Mutating a nanobody against a bacterial HEPN domain protein

The target is a bacterial HEPN domain-containing protein, and the sequence used here may be just one domain of it. The site is a stretch of loop and the helical surface beside it, with a mix of hydrophobic, polar and charged residues. The binder is a nanobody (VHH) of 113 residues. All the structures are computed models, so read every effect on binding as a prediction, not a measurement.

Target sequence: MKTNLDLAHLLIRKAESDLAAVHRTITSEGPYDTGLFHCQQAVEKYLKALLAVHNINYPKIHDVTVLAELGEPFCPALSSLSFSLAEFNPFAVTIRYDDLDLDHEHSLPLLQEMLEKADQVRTIILNVLPEEIRPLTYK

Starting nanobody: DVQLQASGGGSVQAGGSLRLSCVASQNDLEEFVLGWYRQVPGSQRERVALIFDGLTTYAGSVEGRFTISRDNAKNSIYLQMNNLKPEDSAVYYCRAMDDDDYWGQGTQVTVSS

Predicted complex (target, then binder):
Amino acid sequence: MKTNLDLAHLLIRKAESDLAAVHRTITSEGPYDTGLFHCQQAVEKYLKALLAVHNINYPKIHDVTVLAELGEPFCPALSSLSFSLAEFNPFAVTIRYDDLDLDHEHSLPLLQEMLEKADQVRTIILNVLPEEIRPLTYK
Amino acid sequence: DVQLQASGGGSVQAGGSLRLSCVASQNDLEEFVLGWYRQVPGSQRERVALIFDGLTTYAGSVEGRFTISRDNAKNSIYLQMNNLKPEDSAVYYCRAMDDDDYWGQGTQVTVSS
Repeated sequence: MKTNLDLAHLLIRKAESDLAAVHRTITSEGPYDTGLFHCQQAVEKYLKALLAVHNINYPKIHDVTVLAELGEPFCPALSSLSFSLAEFNPFAVTIRYDDLDLDHEHSLPLLQEMLEKADQVRTIILNVLPEEIRPLTYK
Repeated sequence: DVQLQASGGGSVQAGGSLRLSCVASQNDLEEFVLGWYRQVPGSQRERVALIFDGLTTYAGSVEGRFTISRDNAKNSIYLQMNNLKPEDSAVYYCRAMDDDDYWGQGTQVTVSS
């Protein structure tokens, strides 16, 4: 049986993989809608890992604002972000509309913006997690 | 499909109390994130309280005055509102969330000074 710490560790590794996919998407110049989906997935997994570490059975939802509100007692910095986590929610279902026309020029700046925001969430969550489940590349 | 029926709103003087109820059409409320939200005209809907897996959270403006609870046997969610203030006046909506998002129809709370 995996512990809640093992589950949180798995979620962190998967979130790191999502962000790695975003970086590859930027380097390969697309597809940017897939990168936006990975930004949302990363944030979702970081938030679920936070709940898992504290023995909360994370809910089966994609709404990162609700996940963050549940996680706030364990990571108060979530309430101090300069942007709304609701900005990620539209991308949770973007896969169903892979052909949604995002202008290439507008899609890249948006992806870069959302990656920066996802990285801020990553940083504040990793800072309150046990060191043993933090990514090796996090210093 | 979960249907939510909110009730218990009304008019009350400042300092008073109200208890909102929300009845769900479906059993097994334990698997949902359950909550109460409120909205004044011209503003976005704001979180008042959430309950999930024994964890409760509250907006700072209501902490210590409001209590969210659930009764799984009655498929119900409650919001006990004490020491009400005029700024608590709003339409209150219950919400249940899993993969999908379900909202009650709302119940008006009006607090007069």

Numbering is sequential along each chain and follows no antibody scheme. On the target, the loop part of the site includes N55 through I61, plus D63. The helical part offers hydrophobic V66, L70, P73 and F74, along with acidic E69 and E72.

In the starting model, the nanobody's CDR2 (L50, F52, D53, L55 and T57) lies across both parts. V33 of CDR1 sits against target P59, V66 and L70, and framework R47 forms salt bridges with target E69 and E72. From CDR3, R95 pairs with target D63, M97 touches target I61 and V66, and D99 makes a backbone-to-backbone hydrogen bond with target K60. Each candidate is built on the current lead and compared with it, beginning with this design.

The first candidate changes M to A at position 97, in CDR3, and predicted binding is essentially unchanged. Methionine lies against target I61 and V66, whereas alanine only grazes V66. Other contacts rearrange: nanobody Y37 and R95 pick up target E69 and D99 meets target I61, while R47 loses its E69 salt bridge and F52 loses target I56 and N57. Either the long side chain contributes little or these shifts make up for it. The starting design remains the current lead.

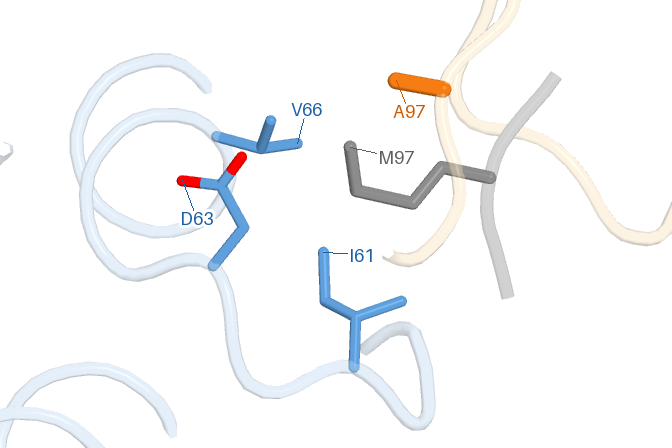
M to A at nanobody position 97, with the old side chain in gray, the new one in orange, and target I61, D63 and V66 in blue. The close-ups each come from a single predicted structure, whose polar contacts are dashed; the text goes by what most predictions agree on, which may be fewer bonds.

Next comes L to V at position 50, in CDR2. This candidate is a far poorer predicted binder. Leucine rests on E69 and L70 of the target helix, but with valine the complex cannot be modeled reliably, so there are no new contacts to inspect. Valine is shorter and branches close to the backbone, and it may simply fail to reach the helix. L50 stays.

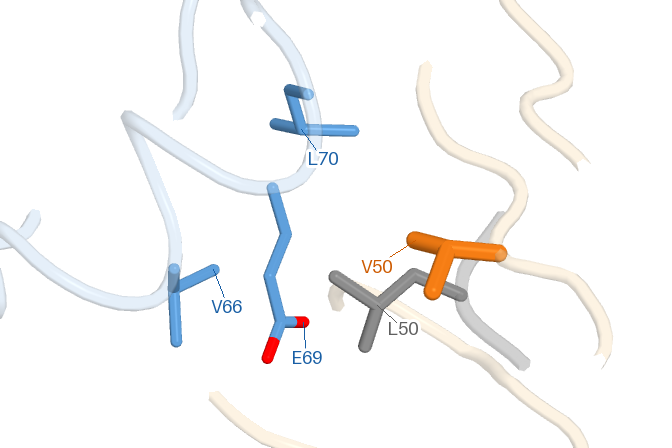
L to V at nanobody position 50, shown with target V66, E69 and L70.

With D to N at position 53, also in CDR2, predicted binding stays about the same. Aspartate lies against target N57 and hydrogen bonds to its backbone. Asparagine keeps the bond, though not the packing. The negative charge therefore seems dispensable, as a neutral group of similar shape can do the job. The current lead keeps D53.

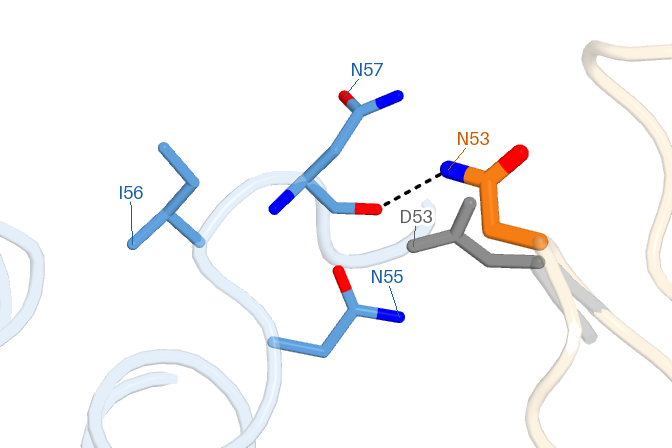
D to N at nanobody position 53, beside target N55, I56 and N57.

The next candidate combines L to M at position 50 with D to E at position 99, in CDR3. Computed binding hardly moves. Methionine retains leucine's contacts with target E69 and L70 and also reaches V66. Glutamate preserves the backbone bond to target K60, which needs no particular side chain, and adds some packing against that lysine. A flexible hydrophobic residue of about leucine's size appears acceptable at 50, although neither mutation is tested alone. Neither is carried forward.

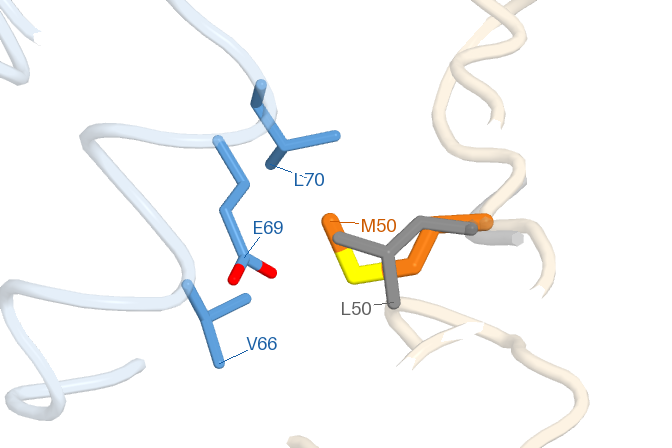
L to M at nanobody position 50, with target V66, E69 and L70.

Changing F to W at position 52, in CDR2, gives a better predicted binder. Phenylalanine spreads over target I56, N57, Y58, P59 and L70. Tryptophan keeps all of these but I56 and adds a hydrogen bond to the backbone of N57. Meanwhile nanobody D53 gives up its own bond to that backbone, and D99 gains one to the backbone of target H62. Unlike phenylalanine, tryptophan has a ring NH, so the gain plausibly comes from one side chain both covering the surface and bonding to the loop. This candidate becomes the current lead.

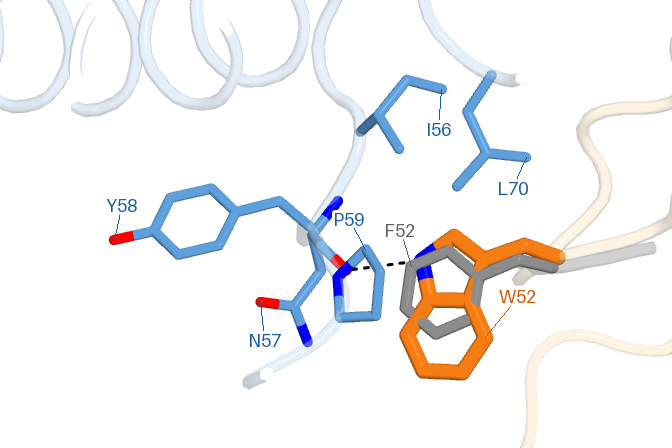
F to W at nanobody position 52, among target I56, N57, Y58, P59 and L70.

Two CDR2 mutations follow together, L to W at position 50 and L to I at position 55. Predicted binding is sharply reduced. In the current lead, L50 lies on target E69 and L70, and L55 sits against target I56, L70 and F74. The double mutant yields no trustworthy arrangement to compare with that. Tryptophan could be too bulky against the helix, or isoleucine's branching could fit the hydrophobic patch badly, and this candidate cannot tell the two apart. Both leucines are retained.

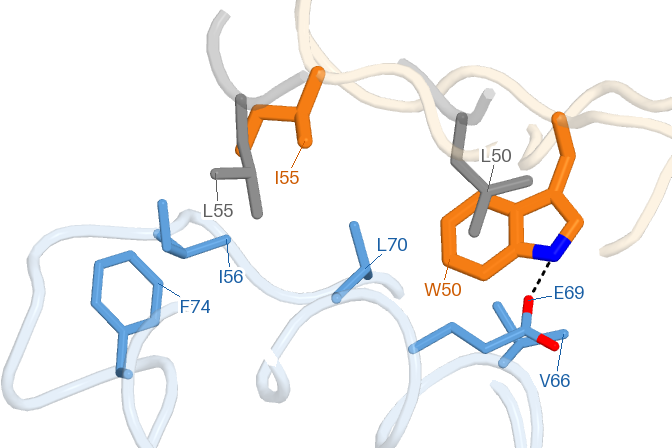
L to W at nanobody position 50 and L to I at position 55, with target I56, V66, E69, L70 and F74.

The candidate with T to V at position 57, in CDR2, is expected to be a stronger binder. Both side chains touch target L70 and P73. Elsewhere, nanobody D99 gains a hydrogen bond to the backbone of target D63, and R47 stops packing against target E69. Valine has threonine's shape with a methyl in place of the hydroxyl, which is reasonable chemistry for a nonpolar surface, but the unchanged local contacts do not establish why it helps here. V57 joins W52 in the current lead.

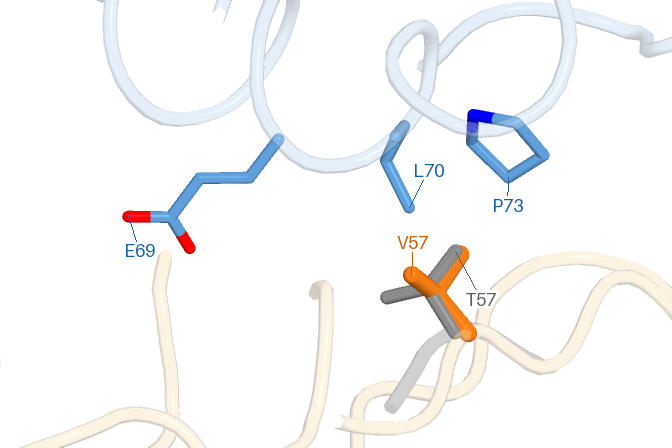
T to V at nanobody position 57, next to target E69, L70 and P73.

When L to H at position 55 is tried, computed binding goes down steeply. Leucine sits against three hydrophobic target residues, I56, L70 and F74, and the histidine version finds no dependable placement on the target. A flat, polar ring is probably a poor substitute for an aliphatic side chain in such greasy surroundings. The mutation is dropped.

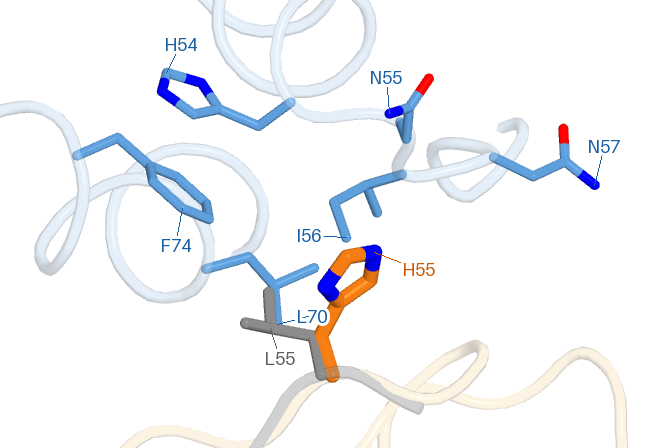
L to H at nanobody position 55, laid onto the earlier design's pose, with target H54, N55, I56, N57, L70 and F74.

Another candidate pairs W to H at position 52 with M to L at position 97, and predicted binding is improved. Histidine gives up tryptophan's contact with target Y58 but keeps P59, L70 and the hydrogen bond to the N57 backbone. Leucine touches target I61 and V66, where methionine in the current lead reaches only V66. Nanobody R47 recovers its packing and salt bridge with target E69, and D53 settles against target N57. In exchange, nanobody Y37 loses a hydrogen bond to target E69, and D99 loses its contacts with target I61 and H62.

Histidine, like tryptophan, offers a ring NH, which suggests that the bond matters more at 52 than ring size. Leucine may also fit well between the two hydrophobic residues. The credit cannot be divided between them, and both mutations go into the current lead.

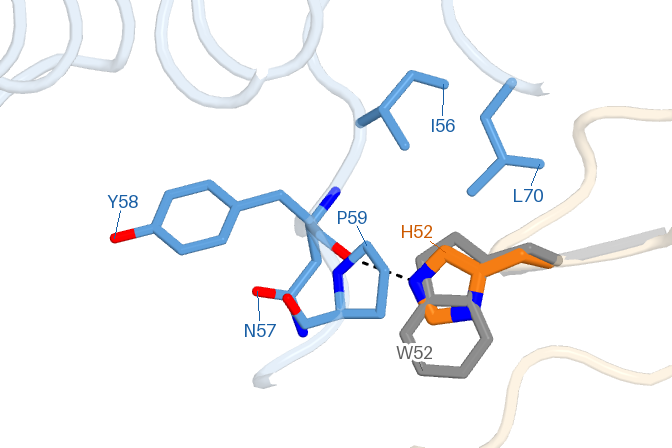
W to H at nanobody position 52, with target I56, N57, Y58, P59 and L70.

Making V to I at position 33, in CDR1, produces a poorer predicted binder. Isoleucine keeps valine's contacts with target P59, V66 and L70 and adds I61, while nanobody D53 gains a hydrogen bond to target N57. These additions do not explain the decline. The extra carbon might crowd a spot that valine already fills, and in any case more contact need not mean a better fit. V33 stays.

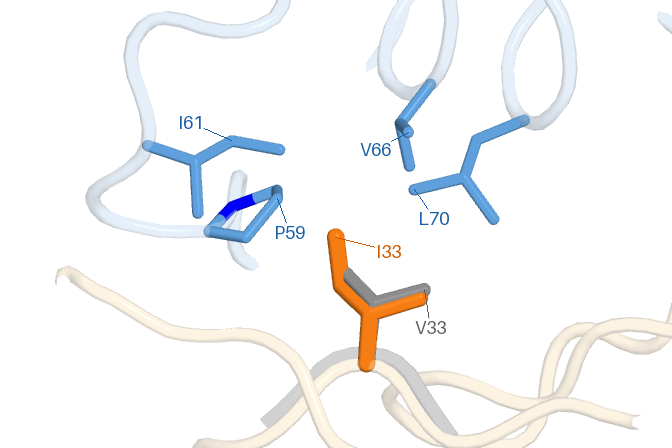
V to I at nanobody position 33, among target P59, I61, V66 and L70.

For D to V at position 98, in CDR3, predicted binding is about level with the current lead. Aspartate only brushes target I61, and valine does no more. A hydrophobic side chain presumably has little to offer when it is hardly in contact, and the mutation is not kept.

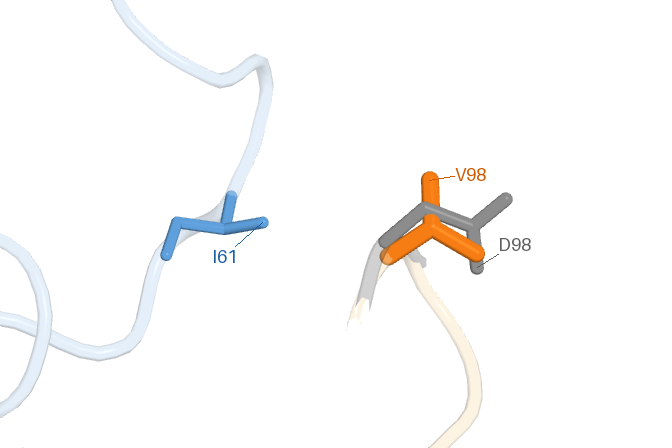
D to V at nanobody position 98, near target I61.

With L to K at position 50, the nanobody is expected to be a much weaker binder. Lysine forms a salt bridge with target E69 but gives up leucine's contact with L70. The losses spread across the helix: nanobody V33 leaves target L70, V57 leaves target P73, and R47 loses its salt bridge with target E72. The new charge pair apparently cannot repay the disturbed hydrophobic packing, especially with R47 already serving E69. The current lead keeps its leucine.

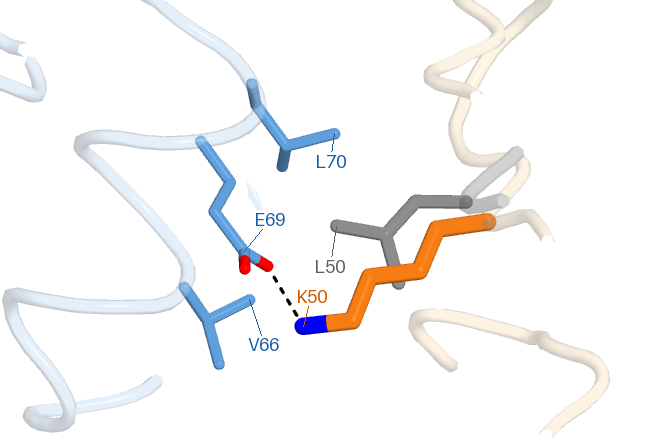
L to K at nanobody position 50, with target V66, E69 and L70.

Going back with V to T at position 57 leaves predicted binding practically unchanged. Threonine touches target L70 and P73 just as valine does. This tempers the earlier result: valine's advantage is not evident alongside H52 and L97, so it may be small or depend on the rest of the interface. V57 remains in place.

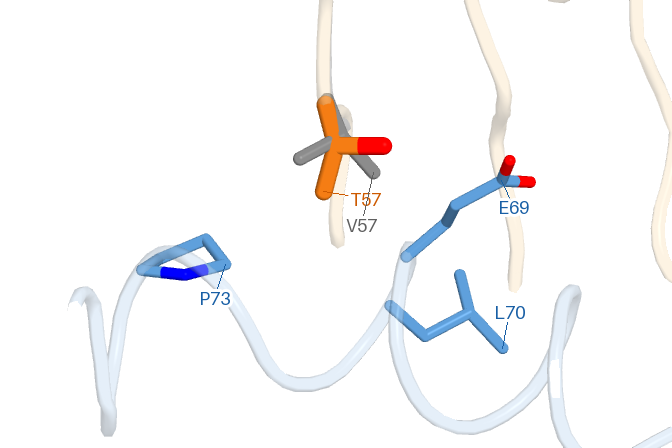
V to T at nanobody position 57, beside target E69, L70 and P73.

A charge reversal in CDR1, E to K at position 31, makes no appreciable difference to computed binding. Glutamate only skims target P59 and K60, and lysine makes no consistent contact at all. The position seems too peripheral for its charge to matter, even near a target lysine. E31 is retained.

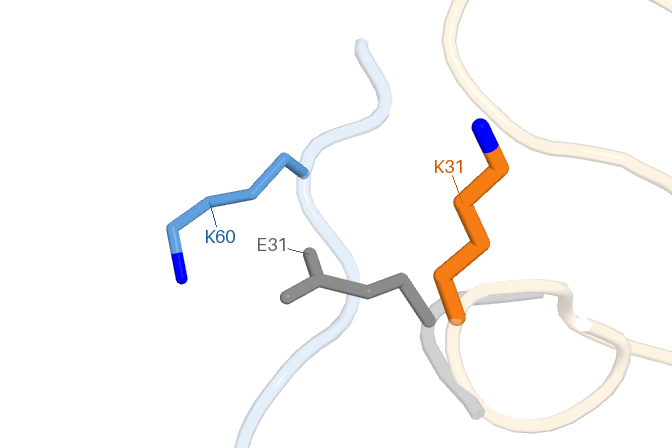
E to K at nanobody position 31, near target K60.

After D to Y at position 98, predicted binding is again much the same. Aspartate grazes target I61, and the larger tyrosine grazes both K60 and I61 without settling against either. As with valine, the side chain appears to stay on the fringe of the interface. The current lead is unchanged.

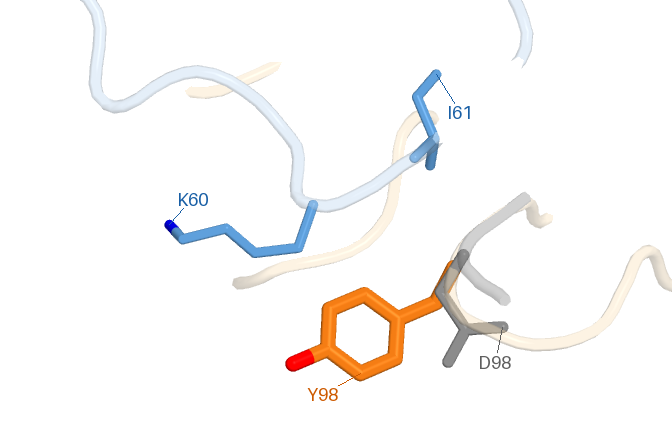
D to Y at nanobody position 98, near target K60 and I61.

The best design overall carries F to H at position 52, T to V at position 57 and M to L at position 97. It is a far better predicted binder than the starting nanobody, and its interface is modeled with confidence.

Final nanobody: DVQLQASGGGSVQAGGSLRLSCVASQNDLEEFVLGWYRQVPGSQRERVALIHDGLTVYAGSVEGRFTISRDNAKNSIYLQMNNLKPEDSAVYYCRALDDDDYWGQGTQVTVSS

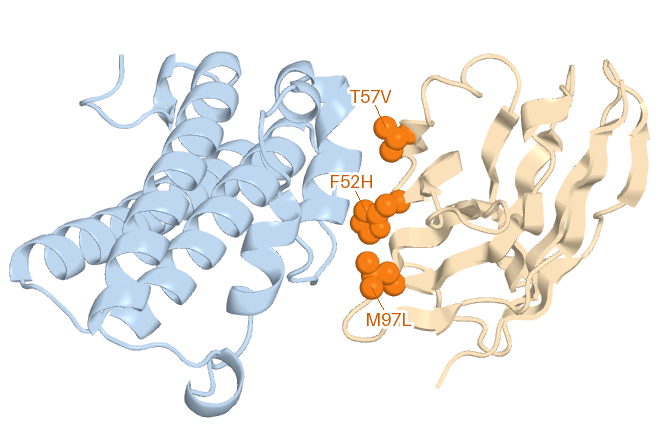
The whole final complex, with the target in pale blue, the nanobody in pale orange, and the side chains that differ from the start as orange spheres.

For this target, the predictions favor a close hydrophobic fit around its L70, which nanobody positions 33, 50, 52, 55 and 57 all touch. They favor valine over isoleucine at 33, leucine or perhaps methionine at 50, and leucine at 55 against target I56 and F74. At 57, valine suits the surface by target P73, though threonine does about as well in the final design. Leucine at 97 covers target I61 and V66, but its separate contribution is unknown.

On the polar side, the models favor a ring at 52 that can hydrogen bond to the backbone of target N57, supported by aspartate or asparagine at 53. Nanobody R47 supplies the positive charge for target E69 and E72, although it is never mutated here. The mutations tried at 31 and 98 offer no predicted gain. What the predictions advise against is shortening or charging the side chain at 50, putting a polar ring at 55, combining tryptophan at 50 with isoleucine at 55, and adding bulk at 33.